# Side-chain replacements in a minibinder against a bacterial CheW-like protein

The target is a bacterial CheW-like domain-containing protein.

Target sequence: MERMTQVAATATGPEAAVTDPQAMEHQAMERVAARRRDGQAGLPFCCLYHGGRRLAVGVAELRAILTPGPVTPLPDAPPHLLGVIHWRGEVLPLLDGDQLLGPGAGAERFLVFENGGVPVAVRLRGGAALTHVAEEEVVAPEGMQVSAHTRAVFLHQGERVEVLEVAELLDAYRV

Starting binder: MKSLKKIAAYILYLIEEGDVDPDSALRSFRLVFSDEEYEKFKSLLESNGSKEEFKKYAKEALQ

The two are predicted to dock like this:
């Protein structure tokens, strides 16, 4: 995914005749998550689009970025709890990013967050590509009008991106 | 939460069918339930000495 601009989705890889573009994109995102642990220069972010806003989460908060897969619904669950997924022998709750953050646009992914060593999955949109941002370009939101649960801001291709405080967001929606 | 027993029963059913450790499910749901509801959920999962009772709940929830 190119950093987009609000109006454009980025082109993916080559023709599918030889290589499945979605499989290549999925593998690329998994490699990006793994490289986070290798100390890559700059701060890596997974960019999202929800509620009419460009958002991001720090890759350091992620255990995995998954292609959407089977979801087992739970009886009478609250609206933001879509059900459970199975991931690497674990049963994880899956939360609905559209309920948490407003309607999303772009590629759908399941992001597995590692919050204090505890994994939880969230269905989110727009997170097909990684953006590396120089540390000095990531600034506190002081004096800016930002959404709730925003811990930082940076510019990407001339557009403001709000970095989520994921732990605070999740805590606000506990039932 | 009105549905907490049904959710717990269904999670126990999935754990038994999928051979998944209950402690794994507990850890992840701490981020979903309030402190009060989490303790009830935990109690339901940990005190299930009568798995037949929870299997019955799970079968009814799937209908």
């Amino acid at each position: 995914m190119e950093r987009m601009t609000q109006v454009a989705a980025t082109a993916t890889g080559p023709e599918a005749a030889v290589t499945d573009p979605q499989a290549m994109e999925h593998q690329a995102m998994e490699r990006v998550a793994a490289r986070r642990r290798d100390g890559q220069a700059g701060l890596p972010f997974c960019c999202l689009y929800h509620g009419g806003r460009r958002l991001a989460v720090g890759v350091a908060e992620l255990r995995a970025i998954l292609t959407p897969g089977p979801v087992t619904p739970l009886p009478d669950a609250p609206p933001h709890l879509l059900g459970v997924i199975h991931w690497r022998g674990e049963v994880l709750p899956l939360l609905d990013g559209d309920q948490l953050l407003g309607p999303g646009a772009g590629a759908e992914r399941f992001l597995v967050f590692e919050n204090g060593g505890v994994p939880v999955a969230v269905r989110l949109r727009g997170g097909a590509a990684l953006t590396h941002v120089a540390e000095e370009e990531v600034v506190a939101p002081e004096g800016m009008q930002v959404s709730a649960h925003t811990r930082a801001v940076f510019l990407h291709q001339g557009e403001r991106v709000e970095v989520l405080e994921v732990a605070e967001l999740l805590d606000a929606y506990r039932v | 939460m009105k549905s907490l027993k049904k959710i717990a029963a269904y999670i126990l059913y999935l754990i038994e069918e999928g051979d998944v450790d209950p402690d794994s499910a507990l850890r992840s749901f701490r981020l979903v339930f309030s402190d009060e509801e989490y303790e009830k959920f935990k109690s339901l999962l940990e005190s299930n000495g009568s798995k037949e009772e929870f299997k019955k709940y799970a079968k009814e929830a799937l209908q």

All structures here were computed, and each gain or loss reflects a model's assessment of the interface rather than a measurement.

## L14K/R27F/E37D

In the starting binder, the first reference, Leu14 grazed the target's Val84, Arg27 grazed Glu90 and Val118, and Glu37 rested on Val175. Replacing all three made no appreciable predicted difference. Phe27 packed on Val118, while Lys14 and Asp37 only brushed the target's His86 and Val175, respectively. Small effects may have cancelled, and the reference was retained.

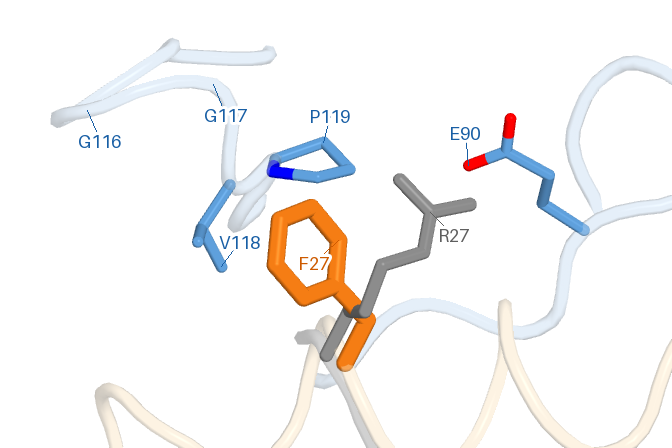
R27F near the target's Glu90 and Val118, with the old side chain in gray, the new one in orange and target residues in blue. Each close-up shows one of several predicted models, with close polar atoms joined by dashes; only those that persist from model to model count as bonds in the text.

## L31N

Leu31, in the binder's loop after helix 2, lay against the target's Asn115, Val118 and Val120. Asparagine here produced a large predicted gain and became part of the reference.

Asn31 still packed on Val120, but also hydrogen-bonded to Asn115 and the backbone of Val118. Asparagine is close to leucine in size, and its amide can both donate and accept hydrogen bonds, so it probably satisfied polar groups that leucine could only cover. Nearby, the binder's Ser28 switched its hydrogen bond from the backbone of the target's Pro119 to that of Val91.

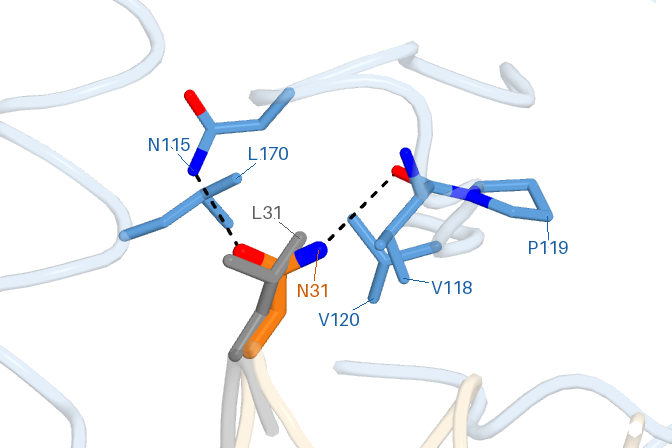
L31N with the target's Asn115, Val118 and Val120.

## D19E/N31R

The binder's Asp19 only skimmed the target's His86 and Val91, while Asn31 made the bonds just described. The pair of replacements brought a predicted loss and was dropped.

Glu19 remained marginal. Arg31 formed a salt bridge with the target's Asp171 and a hydrogen bond to the backbone of Ala167, but gave up the bonds to Asn115 and Val118 and put positive charge near Arg174. That exchange was the likelier cause, although it was not tested separately.

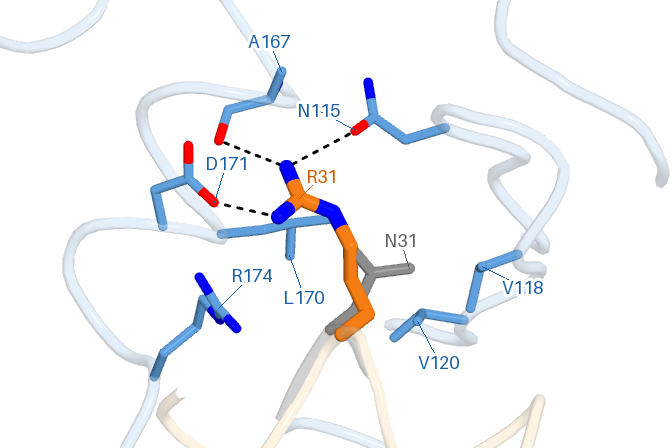
N31R among the target's Asn115, Val118, Asp171 and Arg174.

## R30Y/L62K

The binder's loop residue Arg30 made glancing contact with the target's Val118 and Arg174, and Leu62 in helix 4 packed on Pro75. A predicted loss followed, leaving the reference in place.

Tyr30 packed against and hydrogen-bonded to Arg174, but Lys62 found no stable partner. The binder's Ser28 also lost its bond to the target's Val91, and Phe29 its packing on Leu74. The new contacts may have cost more elsewhere than they supplied.

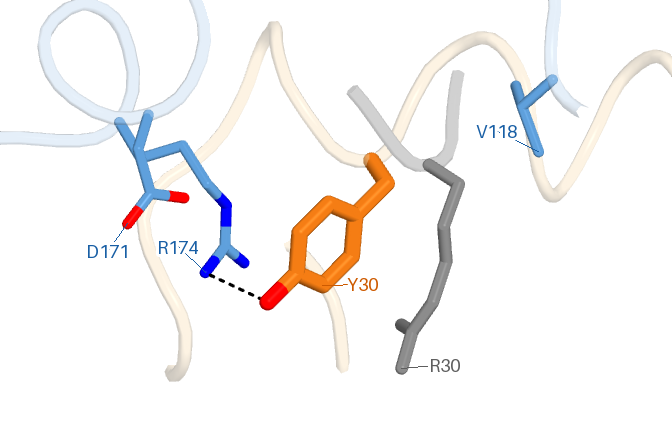
R30Y beside the target's Val118, Asp171 and Arg174.

## R27M/D35E/E37M

The binder's Arg27 now formed a salt bridge with the target's Glu90 and packed on Val118. In helix 3, Asp35 paired with the target's Arg174 and Glu37 leaned on Val175. This variant was set aside after a predicted loss.

Met27 kept the Val118 packing, but both salt bridges disappeared and Met37 hardly reached Val175. Losing the charge pairs plausibly contributed. Even Glu35, with the same charge as aspartate and just one more methylene, failed to hold its partner.

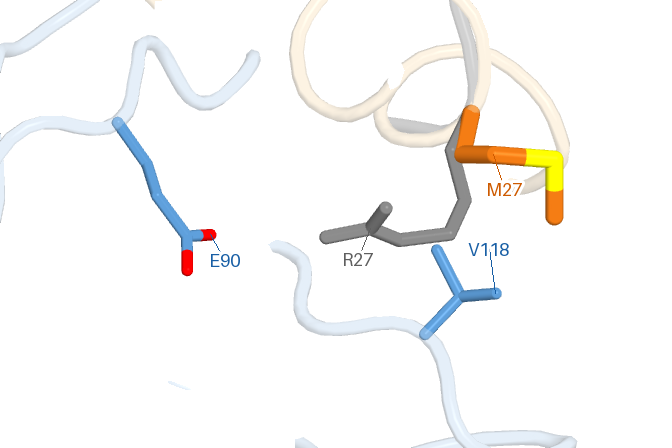
R27M near the target's Glu90 and Val118.

## Y10M/R30Y

Tyr10 in the binder's helix 1 covered the target's Thr72, Leu74 and Pro75, and Arg30 was still only lightly engaged. Together the replacements gave a predicted gain, and both were carried forward.

Met10 packed on Leu74 and Pro75, and Tyr30 made a backbone hydrogen bond with the target's Arg174. Flexible methionine may have fitted this nonpolar patch more easily than a rigid ring. Since R30Y had also appeared in a losing variant, its companion evidently mattered, but neither replacement can take sole credit. The binder's Leu62 lost its Pro75 contact here too, so that contact looked dispensable.

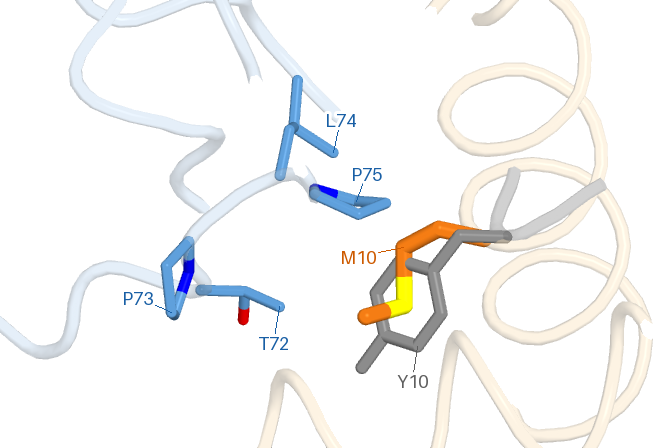
Y10M against the target's Thr72, Leu74 and Pro75.

## I7K/V20Q/S28T

The binder's Ile7 packed on the target's Leu74 and Ala77, and Val20 on Val91. Ser28 in helix 2 bonded to the Val91 backbone and touched Leu92 and Pro93. The outcome was a predicted gain, making this variant the reference.

The binder shifted on the target. Lys7 now lay against Val175, Gln20 stayed on Val91, and Thr28 kept the backbone bond. Met10 gained packing on the target's Ala77 and Pro78, while the binder's Ser3 let go of Asp76. A better seating of helix 1 may explain the gain, which belongs to the three replacements jointly.

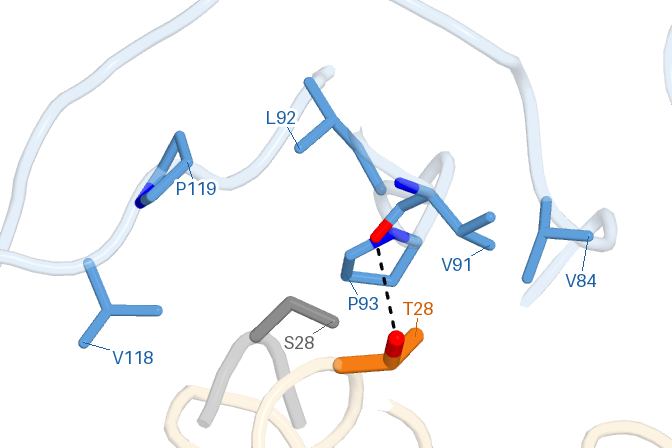
S28T beside the target's Val91, Leu92 and Pro93.

## G18P/S47E

Neither Gly18, at the end of the binder's helix 1, nor Ser47 in helix 3 had a lasting target contact. The predicted loss was large, and the variant was discarded because the model could no longer place it reliably. The cause may have lain in the binder's fold: glycine often ends a helix with backbone angles that proline cannot adopt.

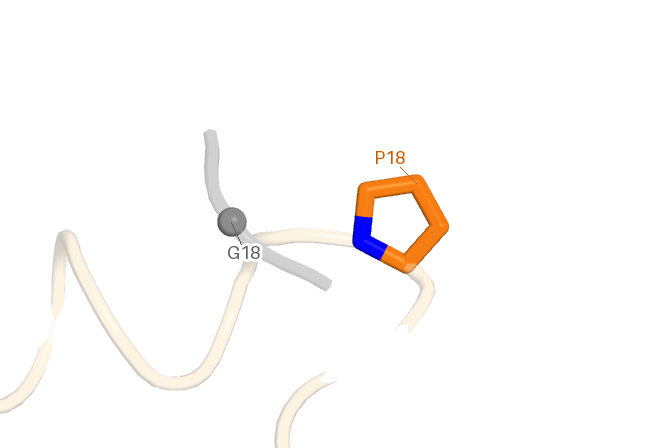
G18P overlaid on the reference pose, with no target residue near enough to draw.

## K5E/E17M/A61V

The binder's Lys5 and Glu17 in helix 1 and Ala61 in helix 4 all lacked stable target contacts. Changing them caused a large predicted loss, so none was kept.

The new side chains did not engage the target either, but the binder's Leu14 lost its packing on the target's Val84, and Thr28 its bond to Val91. Altered charge or helix packing may have disturbed the binder, though the contacts do not identify a culprit.

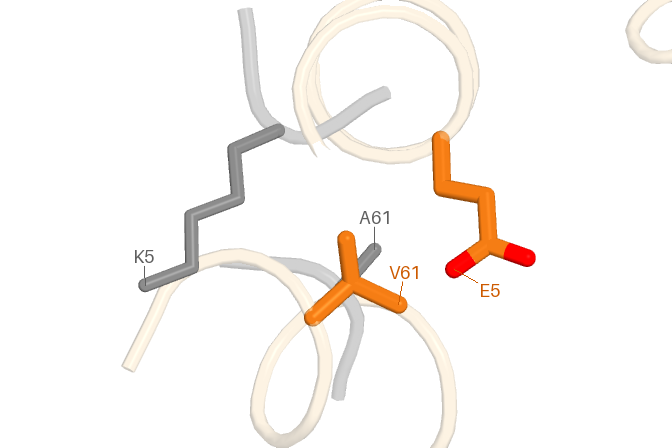
K5E and A61V, with the old binder overlaid on the new pose and no target residue in range.

## Y13A/D21T

Tyr13 in the binder's helix 1 packed on the target's Thr72, Leu74 and Pro75, the patch that Tyr10 had originally covered. The loop residue Asp21 had no regular target partner. This pair was rejected with a large predicted loss and no dependable pose. Removal of the ring was the obvious suspect, although D21T could have contributed.

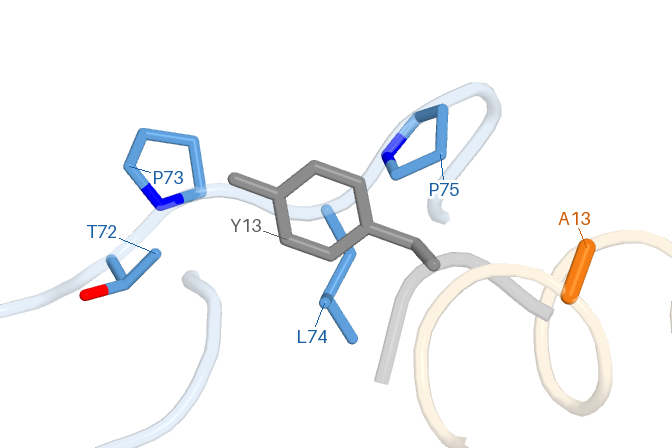
Y13A overlaid on the reference pose by the target's Thr72, Leu74 and Pro75.

## G18P

The binder's Gly18, which sat clear of the target, was next replaced alone. That meant a predicted loss, and glycine stayed. Pro18 made no stable contact either, consistent with strain at the helix end. The loss was milder than with G18P/S47E, suggesting that S47E had added to the damage.

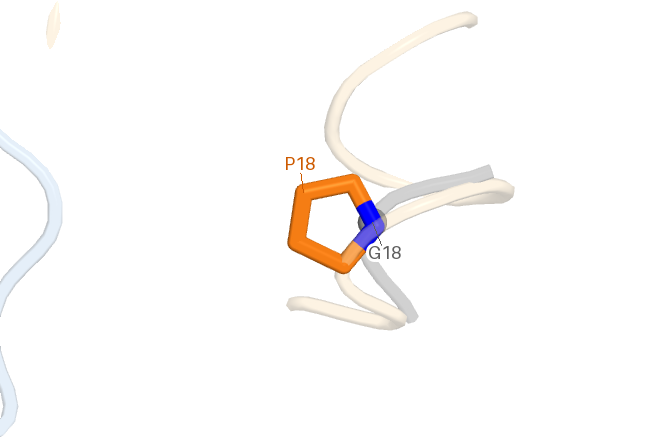
G18P, with no target residue close enough to show.

## Y13A

This variant changed only the binder's Tyr13, which lay across the target's Thr72, Leu74 and Pro75. A large predicted loss resulted, with no trustworthy pose, and tyrosine was retained. Y13A was thus sufficient to undo the modelled interface without D21T. Alanine's methyl group presumably could not cover a surface that suited a broad, flat ring.

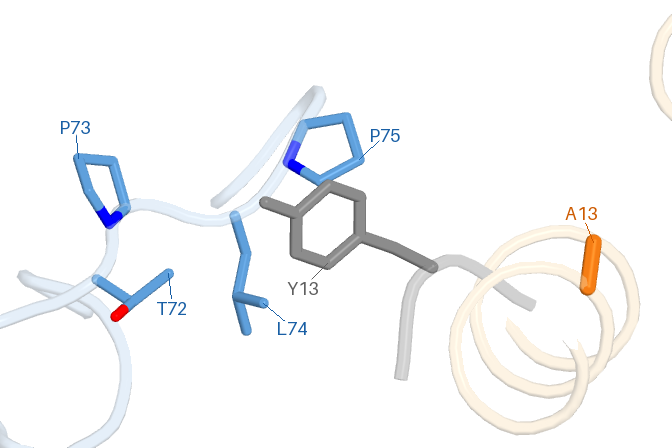
Y13A laid onto the reference pose, with the target's Thr72 through Pro75.

## D23Q

Asp23 in the binder's helix 2 had no persistent contact with the target. Glutamine left the prediction essentially unchanged and was not adopted. It also stayed off the target, so the negative charge here seemed unimportant.

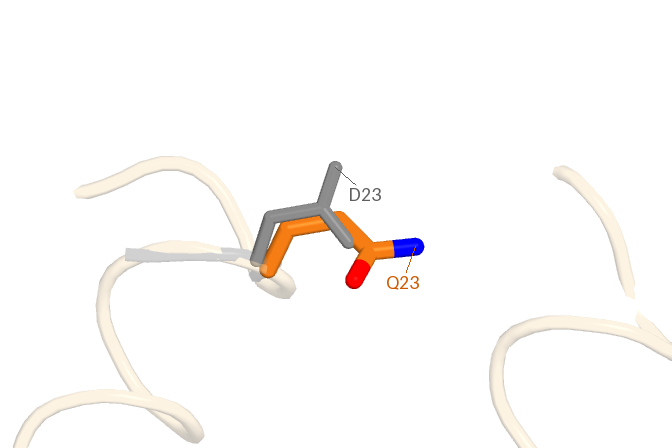
D23Q, with no target residue within drawing distance.

## K7Q/A9G/Y30G

The binder's Lys7 rested on the target's Val175, and Ala9 just brushed Pro75 and Asp76. Tyr30 packed on the target's Gly116 and Val118 and bonded through its backbone to Arg174. The variant suffered a large predicted loss and went no further.

No reliable pose emerged. The glycines could have loosened both helix 1 and the binding loop, and Y30G also removed a packing surface, but the individual effects were not separated.

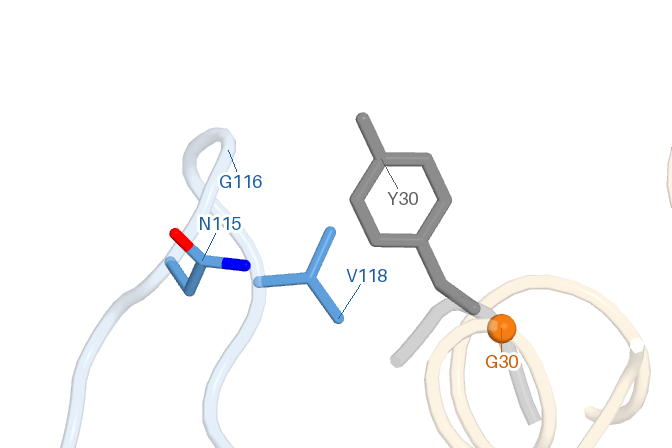
Y30G overlaid on the reference pose near the target's Asn115, Gly116 and Val118.

## K2D/N31S/V32M

The binder's Lys2 touched the target's Val175, and Asn31 hydrogen-bonded to Asn115, Val118 and Arg174. Val32 packed on the target's Pro93 and made a backbone-to-backbone bond with Val175. Here the predicted loss was large, the placement was uncertain, and the reference stood.

Serine may have been too short to reproduce the asparagine's bonds, and methionine too long for the valine's site. An effect of the charge reversal at position 2 could not be excluded.

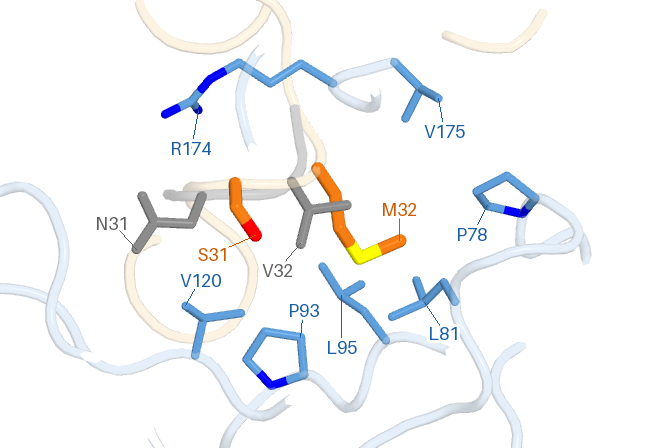
N31S and V32M overlaid on the reference pose, with the target's Pro93, Val120, Arg174 and Val175.

## L14I/F29A/Y30F

The binder's Leu14 packed on the target's Leu74 and Val84, Phe29 also on Leu74, and Tyr30 on Gly116 and Val118. The combination was abandoned after a large predicted loss, with no credible pose.

F29A removed the most nonpolar surface and may have left a cavity beside Leu74. The β-branched Ile14 could also have fitted helix 1 less well.

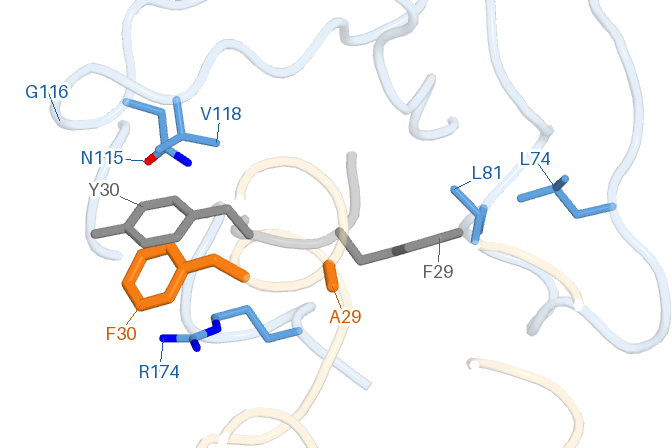
Y30F and F29A near the target's Leu74, Gly116 and Val118.

## K2T

Lys2, at the binder's N-terminus, lay against the target's Val175. Threonine was about neutral in the prediction, so the reference was kept. Thr2 no longer held the contact, which suggests that it contributed little and that losing it was not the main problem in K2D/N31S/V32M.

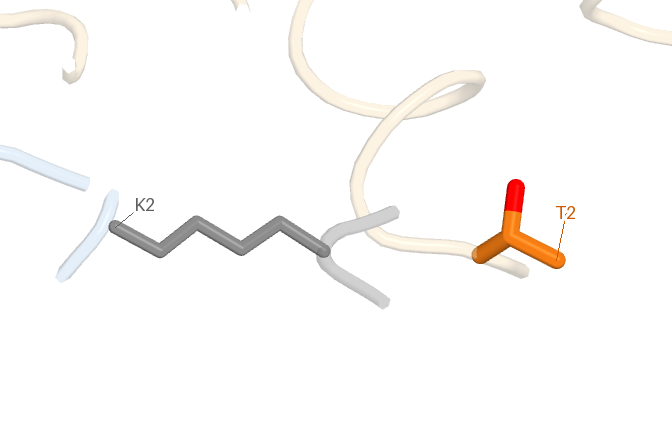
K2T, with the old binder overlaid on the new pose and no target residue in range.

## K6R/Y30F

The binder's Lys6 packed on the target's Asp76, while Tyr30 contacted Gly116, Val118 and Arg174. Neither a predicted gain nor a loss emerged, and the replacements were not carried forward.

Arg6 added a hydrogen bond to the Asp76 backbone without evident benefit. Phe30 preserved the tyrosine's contacts, so the hydroxyl appeared unnecessary. This pointed toward F29A or L14I as the trouble in L14I/F29A/Y30F.

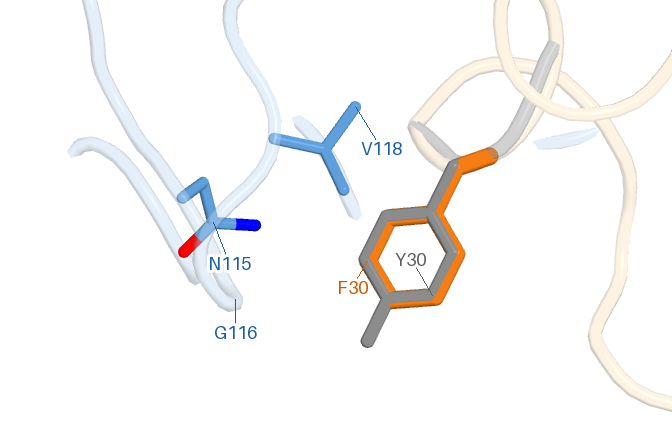
Y30F beside the target's Asn115, Gly116 and Val118.

## Y13A/D19G

The binder's Tyr13 covered the target's Thr72, Leu74 and Pro75, whereas Asp19 had no steady partner there. The pair led to a large predicted loss and an unresolved pose, and was discarded. Y13A had done the same alone, so the variant showed only that D19G did not rescue it.

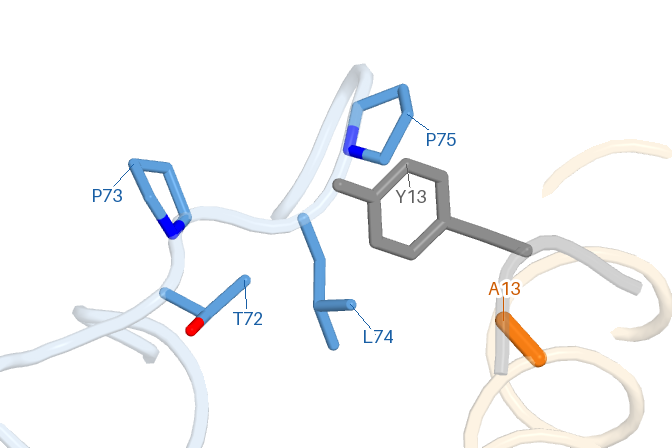
Y13A with the target's Thr72, Pro73, Leu74 and Pro75.

## The resulting design and what the target favors

The best design overall carried I7K/Y10M/V20Q/S28T/R30Y/L31N. It showed a large predicted gain over the start, and its interface was modelled with confidence.

Final binder: MKSLKKKAAMILYLIEEGDQDPDSALRTFYNVFSDEEYEKFKSLLESNGSKEEFKKYAKEALQ

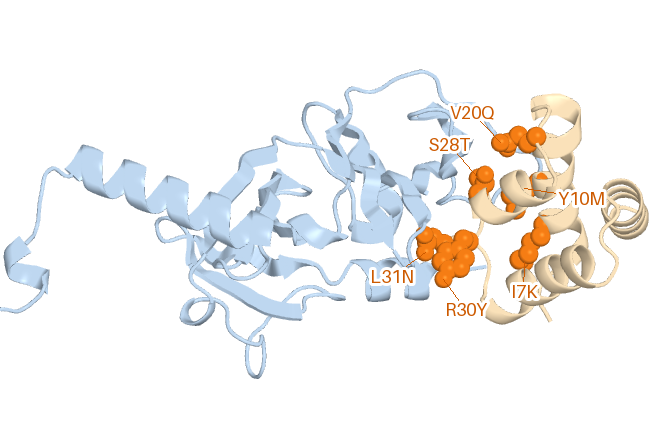
The final complex, with the target in pale blue, the binder in pale orange and side chains differing from the start as orange spheres.

The predictions favor a binder that combines nonpolar packing with a hydrogen-bonding loop. Around the target's Leu74 and Pro75, they favor a large ring at binder position 13, supported by hydrophobic Met10, Leu14 and Phe29. Of these, only Tyr13 was tested in isolation.

In the loop, the clearest preference is a compact amide, Asn31, facing the target's Asn115 and the Val118 backbone. Position 30 accepts either tyrosine or phenylalanine against the target's Gly116 and Val118. The binder's Thr28 bonds to the Val91 backbone, and its Val32, Phe33 and Ser34 use their main chain to hold the target's Arg174 and Val175. Binder positions 2, 6 and 23 tolerated the mild replacements tried.

The predictions argue against alanine at position 13 and proline at position 18. With less certainty, they also disfavor arginine at 31 near the target's Arg174, and shrinking the side chains at 29 to 31. Positions away from the target need care as well, since changing them was enough to cause large predicted losses.